Target, a Toprim domain-containing protein: MVYVSKERRASDFQKIWDDLRSLRFPIVVEGKRDTIALRRLGIEGDIIEINDGKSVLSTVERISQKFGRSSQFIILMDWDKTGNKLAKQLISYGEACDLIPNDKIRVSLSKFTAKEISCVEELPTFVFGLGHKDLFL

Starting design, a 67-residue minibinder: NREREALIREIQAIIVAADRLIRGEGEPPPEEVRALREMLSGKSDEELERIYAEAMQLFLRELAASA

Modelled complex:
């Protein structure tokens, strides 16, 4: 494999993150710790947490009611078995409710992190570690 | 509060790392590090989260630009 500098990796992350911000669609995450992680990385728009005691379908119906039919939402579930299952459910229910689910950012992040992390909440620490390993102690 | 102390340490590390990228210097003087920690210790949790986000954005911009 060709060596990829920390500067190039930081630039690659920023391209994904700029893409995410430019879309300006609501983002669906698992829980509060994911919301905190996204805010720490500069996300300011609507974030919706599915771990609220209600069903995934109920969450998708609320997105449809709040943002309207044909609206997009961005799926940022963790990259483990549970997160993959939730992402598939969100896609299926989103389409059934005439929404446009977007899993592309999640897939791009999965490739970028190369399985080094499995949770969205780990992103700030992972991204900072690209440039300064061992500074979080 | 141990979680707050960890957050302050993380913010401090990010700010120092960004500063080093901008100025091209080694470690900042110990007095500047102490002053930064004292300033952060006086902030609310909401302010700490805002400072974290701002510091991280600056750090990533400077890291990418240093290519």
């Amino acid at each position: 494999m060709v060596y990829v500098s920390k500067e190039r990796r930081a630039s690659d992350f920023q391209k994904i993150w700029d893409d995410l911000r430019s879309l300006r669609f609501p983002i669906v995450v698992e829980g509060k710790r994911d919301t905190i992680a996204l805010r720490r990385l500069g996300i300011e728009g609507d974030i919706i947490e599915i771990n609220d005691g209600k069903s995934v379908l109920s969450t998708v119906e609320r997105i449809s009611q709040k943002f309207g039919r044909s609206s997009q939402f961005i799926i940022l579930m963790d990259w483990d078995k549970t997160g993959n299952k939730l992402a598939k459910q969100l896609i299926s229910y989103g389409e059934a409710c005439d929404l446009i689910p977007n899993d592309k950012i999640r897939v791009s992040l999965s490739k970028f992190t190369a399985k080094e992390i499995s949770c969205v909440e780990e992103l700030p620490t992972f991204v900072f570690g690209l440039g300064h390993k061992d500074l979080f102690l | 509060n141990r979680e707050r102390e960890a957050l302050i340490r993380e913010i401090q590390a990010i700010i120092v790392a960004a500063d080093r990228l901008i100025r091209g210097e080694g470690e900042p003087p110990p007095e500047e590090v102490r002053a930064l920690r004292e300033m952060l210790s006086g902030k609310s949790d909401e302010e700490l989260e805002r400072i974290y986000a701002e510091a991280m954005q600056l750090f990533l911009r400077e890291l990418a630009a240093s290519a």

The site was a mostly helical surface of the target. The binder's third helix ran across it, from target R40, past P124, V127 and F128, to A10 and E7, while its first helix also reached F128. All structures and effects described here were computed, and none was measured in a lab. Each round made a swap in the parent, the best design up to that point.

## Round 1: E54L

E54L was strongly disfavored by the calculation. Binder E54, in helix 3, had no lasting contact with the target, yet the leucine variant could not be placed reliably. Losing a surface charge may have unsettled the binder itself, but the contacts did not explain the result.

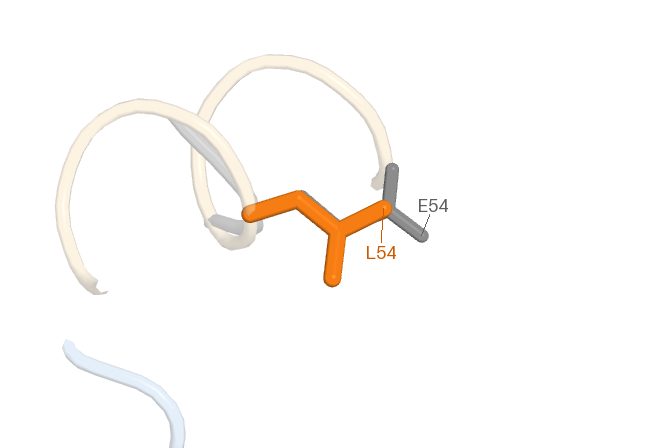
E54L overlaid on the parent's pose, with the old side chain gray, the new one orange and no target residue (blue in these close-ups) near enough to draw. Only one of the repeated predictions is pictured each time, with dashes for its possible hydrogen bonds; some don't hold up in repeat predictions, and the text doesn't count them.

## Round 2: F59L

With F59L, predicted affinity fell sharply. The phenylalanine, in helix 3, had rested against target F128, and leucine left the binding arrangement uncertain. Leucine is also hydrophobic, so the flat aromatic ring probably mattered.

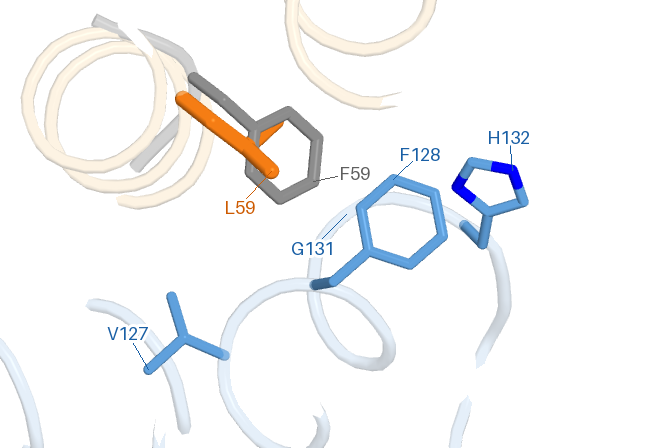
F59L with target V127, F128, G131 and H132.

## Round 3: I14E

I14E had a large negative predicted effect. Binder I14 reached from helix 1 to target F128, and no dependable complex emerged with glutamate. A charge was likely a poor substitute for a hydrocarbon side chain against that ring.

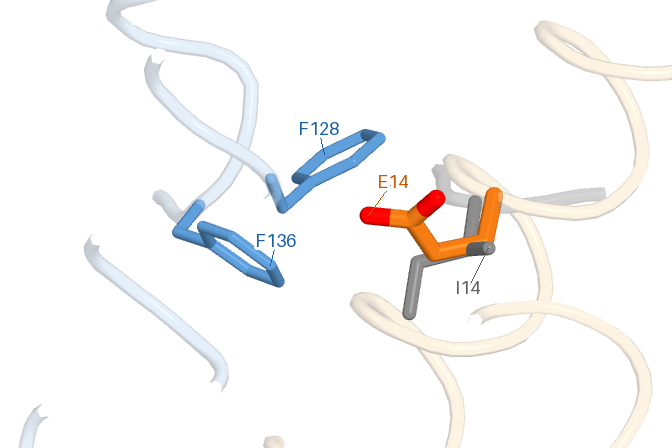
I14E overlaid on the parent's pose, with target F128 and F136.

## Round 4: A64E

The calculation heavily disfavored A64E. This alanine, late in helix 3, sat against target A10 and S11, whereas glutamate kept no consistent contact. The binder shifted, separating its Y52, M56 and L60 from target P124, F128 and F13, respectively. The spot seemed too tight for a long, charged side chain.

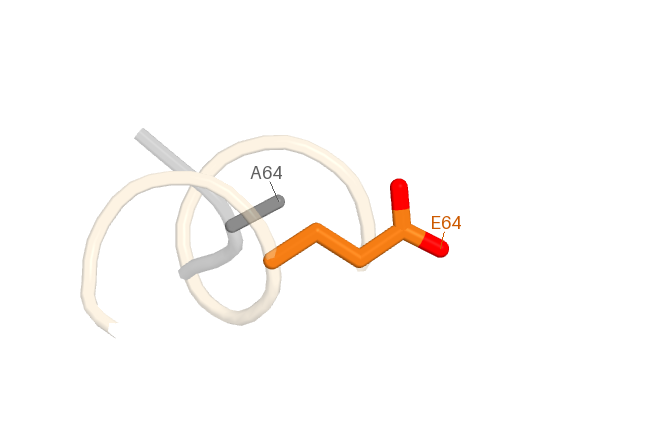
A64E with the parent overlaid on the new pose and no target residue within drawing range.

## Round 5: E49F

Predicted affinity dropped steeply with E49F. Binder E49, early in helix 3, had formed a salt bridge with target R40. Phenylalanine cannot pair charges, and the variant had no trustworthy placement, suggesting that the bridge helped anchor this end.

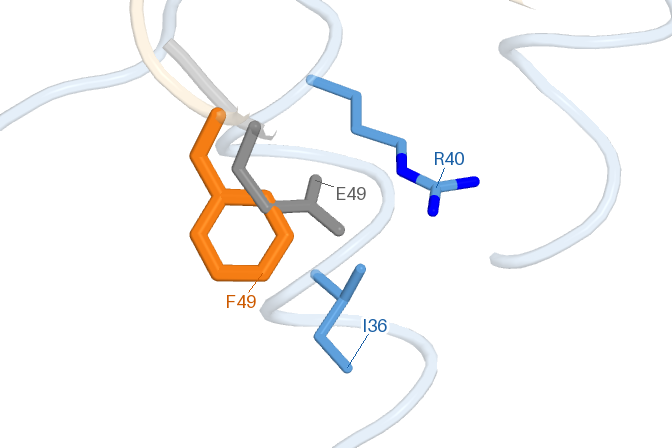
E49F with target I36 and R40.

## Round 6: F59E

The predicted effect of F59E was negative. The parent's ring had touched target F128, but glutamate found no regular partner and the binder adopted a different pose. This again pointed to the ring's importance, although the contacts did not explain why glutamate cost less than leucine.

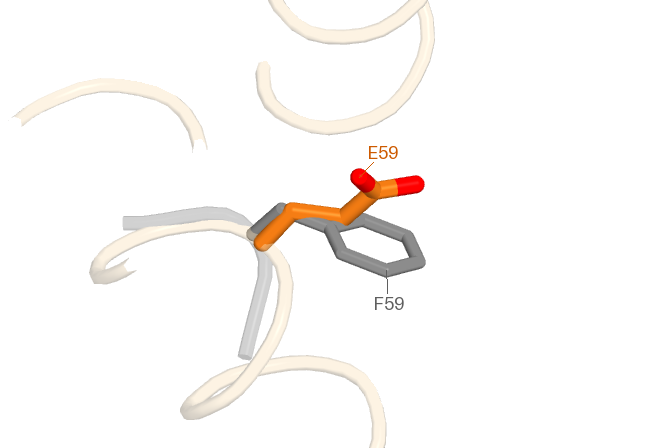
F59E with the parent overlaid on the new pose and no target residue close enough to show.

## Round 7: S66D

S66D lowered predicted affinity by a wide margin. Near the end of helix 3, serine had only grazed target E7, while aspartate pressed against it. Repulsion between the acidic side chains was the likely cost.

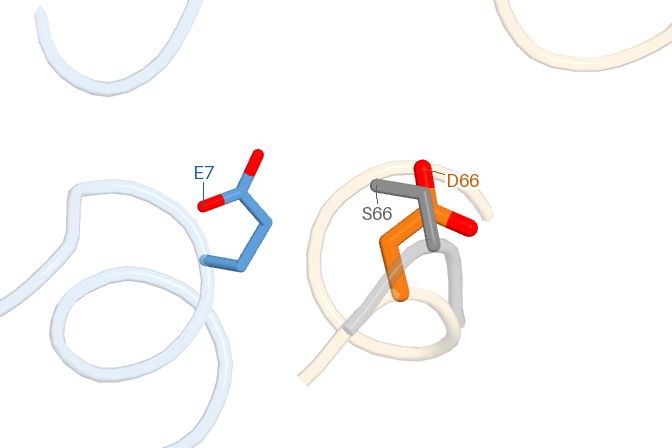
S66D with target E7.

## Round 8: P30S

P30S was favored by the calculation and became the parent. Neither proline nor serine at this helix 2 position held a contact with the target, but binder L60 now also met target Q14. Replacing the rigid proline may have let the helices settle differently, though the contacts offered no direct explanation.

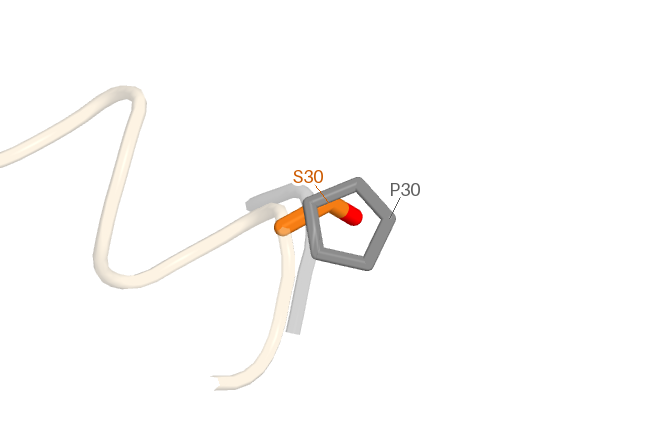
P30S, with no target residue near enough to draw.

## Round 9: A53D

For A53D, the predicted effect was strongly negative. The helix 3 alanine had lain against target R40, and the aspartate variant could not be positioned with confidence. Despite the nearby positive charge, there was probably too little room for a carboxylate.

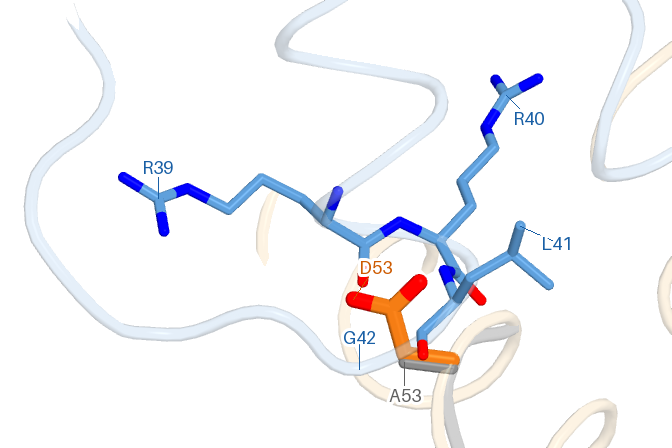
A53D overlaid on the parent's pose, with target R39, R40, L41 and G42.

## Round 10: F59V

F59V brought a large fall in predicted affinity. Phenylalanine's contact with target F128 gave way to an uncertain complex, as it had with leucine. Valine presumably lacked the reach and broad face of the ring, and it also suits helices less well.

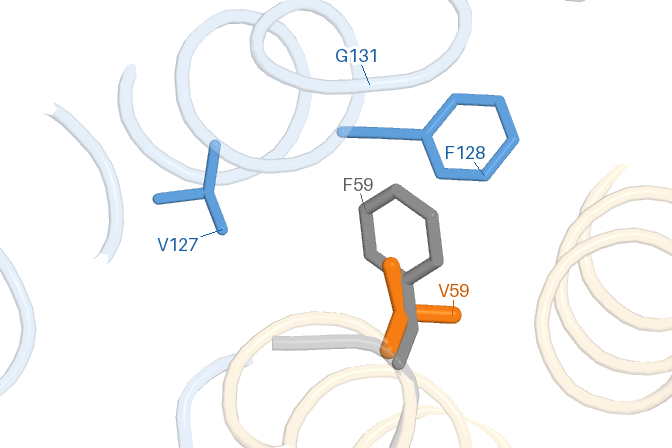
F59V with target V127, F128 and G131.

## Round 11: A53G

A53G was also strongly disfavored by the calculation. Where alanine had nestled against target R40, glycine merely brushed R39, R40 and G42. Binder M56 and Q57 picked up target L41 and G42, respectively, but binder Y52 lost target P124. Alanine's methyl group probably both filled the space and steadied the helix.

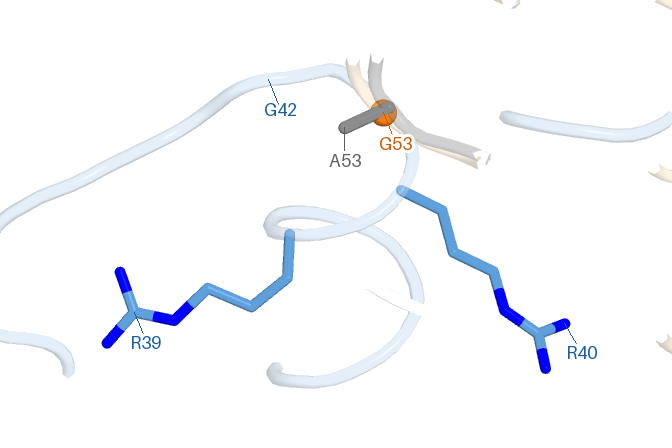
A53G with target R39, R40 and G42.

## Round 12: L63P

Predicted affinity fell far with L63P. The leucine had lain among target K6, A10, L130 and G131, and proline yielded no reliable arrangement. It removed a large hydrophobic side chain and probably distorted helix 3 as well.

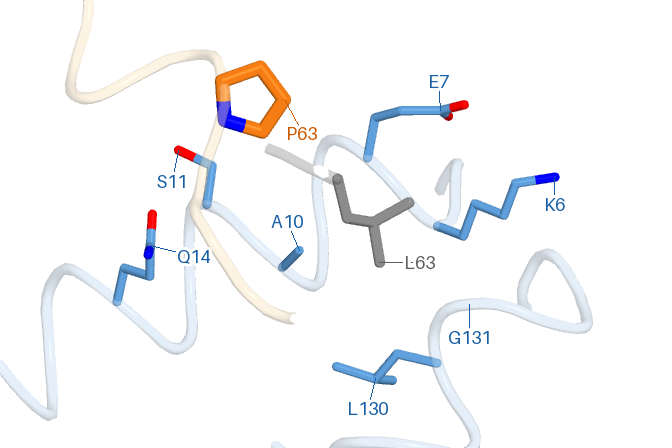
L63P overlaid on the parent's pose, with target K6, E7, A10, S11, Q14, L130 and G131.

## Round 13: A53T

The predicted effect of A53T was large and negative. Threonine kept alanine's contact with target R40 and added a hydrogen bond to the backbone of R39. Farther along, however, binder L60, L63 and A64 lost target Q14, L130 and A10, respectively. Together with aspartate and glycine, this suggested that alanine's size set how the whole helix lay.

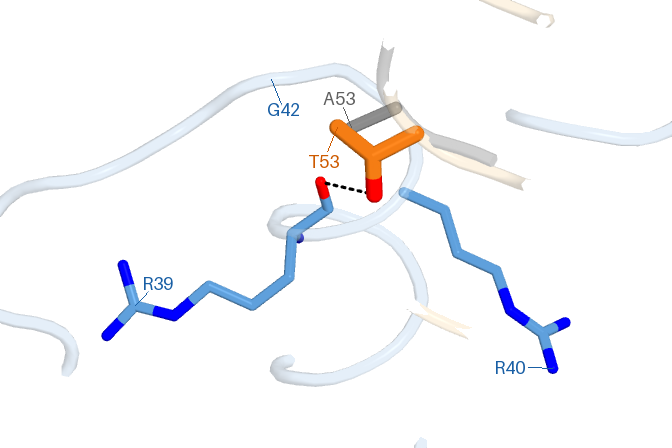
A53T with target R39, R40 and G42.

## Round 14: I14V

The calculation disfavored I14V. Valine still touched target F128, as isoleucine had, but binder Y52 lost target P124. Staying hydrophobic cost less than introducing glutamate, yet isoleucine's extra carbon apparently helped seat the binder.

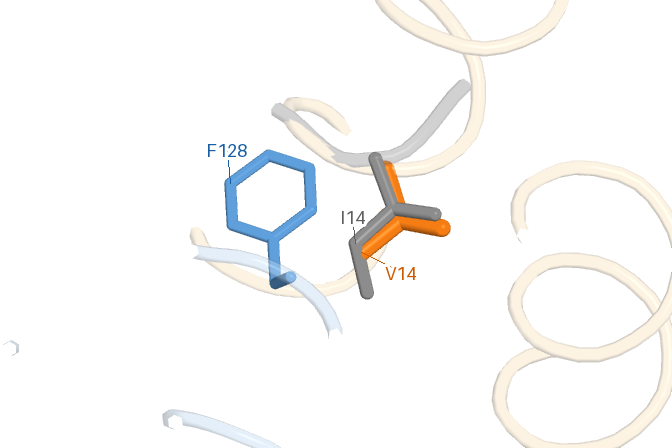
I14V with target F128.

## Round 15: F59Y

With F59Y, predicted affinity rose, and this variant, still carrying P30S, became the parent. Tyrosine kept the ring against target F128 and added hydrogen bonding to the backbone of F128 and G131. Binder M56 also reached target V127, binder L60 reached target A10, and binder Q57 hydrogen-bonded to target R21. The hydroxyl likely secured an aromatic fit that leucine, valine and glutamate could not provide.

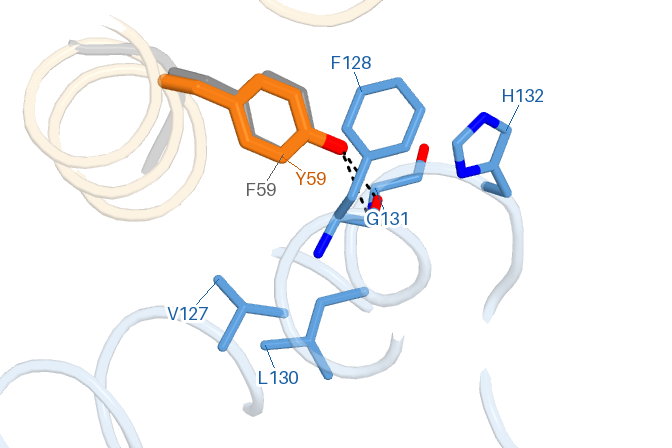
F59Y with target V127, F128, L130, G131 and H132.

## Round 16: A13S

A13S left predicted affinity about the same and was not kept. Alanine and serine both touched target F128 from helix 1. Serine was apparently small enough to fit, but its hydroxyl found no target partner.

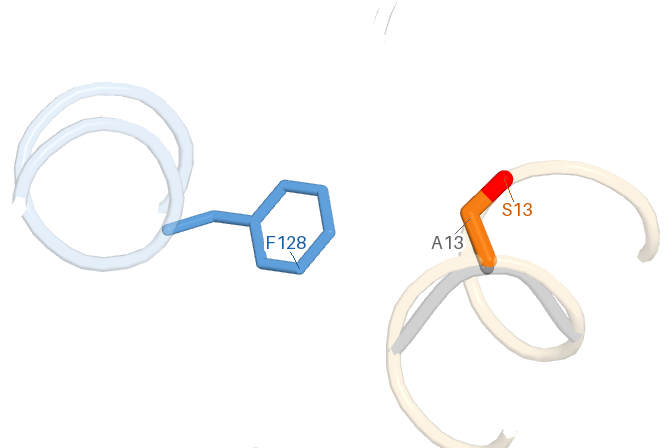
A13S with target F128.

## Round 17: E62Q

The predicted effect of E62Q was neutral, so the parent stood. Neither side chain at this helix 3 position engaged the target consistently. Binder M56 lost target V127 and binder Q57 lost its hydrogen bond to target R21, suggesting that these contacts contributed little.

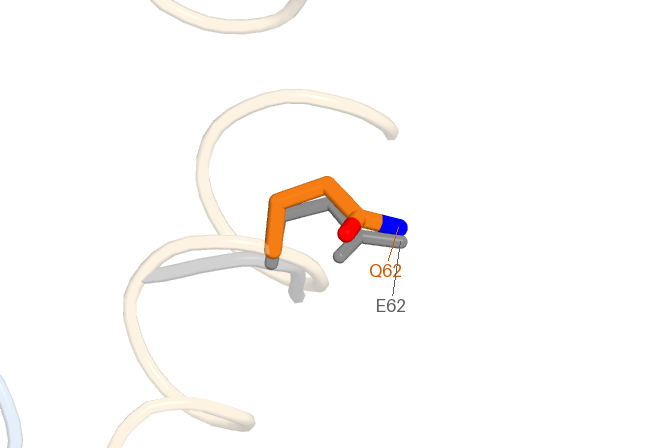
E62Q, with no target residue in drawing range.

## What the predictions favor

The best design carried P30S and F59Y. Its interface was modelled with confidence, and the calculation strongly favored it over the start.

Final design: NREREALIREIQAIIVAADRLIRGEGEPPSEEVRALREMLSGKSDEELERIYAEAMQLYLRELAASA

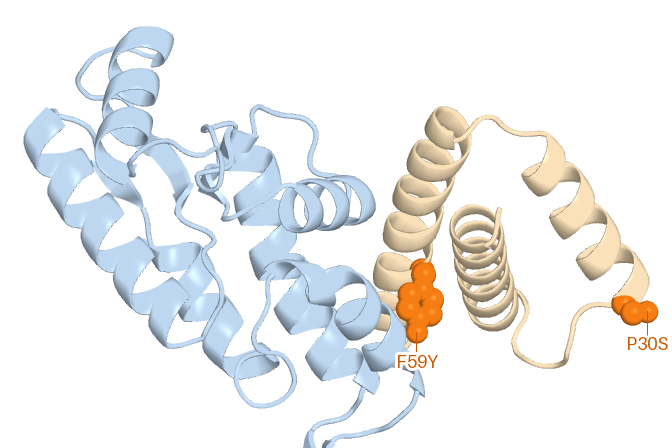
The final complex, with the target pale blue, the binder pale orange and the swapped side chains, S30 and Y59, as orange spheres.

Around target F128, the predictions favored an aromatic ring at binder position 59, preferably tyrosine, which also hydrogen-bonded to the target backbone. Isoleucine was preferred at binder position 14, and either alanine or serine served at 13.

At target R40, they favored glutamate at binder position 49 for the salt bridge and alanine at 53, where smaller and larger residues both fared badly. Near target A10, they favored leucine over proline at binder position 63 and a small alanine at 64. Binder Y52, M56 and L60 supplied the hydrophobic surface between these ends, though they were never swapped.

The predictions argued against acidic residues facing target F128, crowding A10 and S11, or approaching E7, and against a new hydrogen bond that came at the expense of packing along helix 3. Binder positions outside the interface also mattered: serine was favored over proline at 30, and glutamate strongly over leucine at 54, for reasons the contacts did not reveal.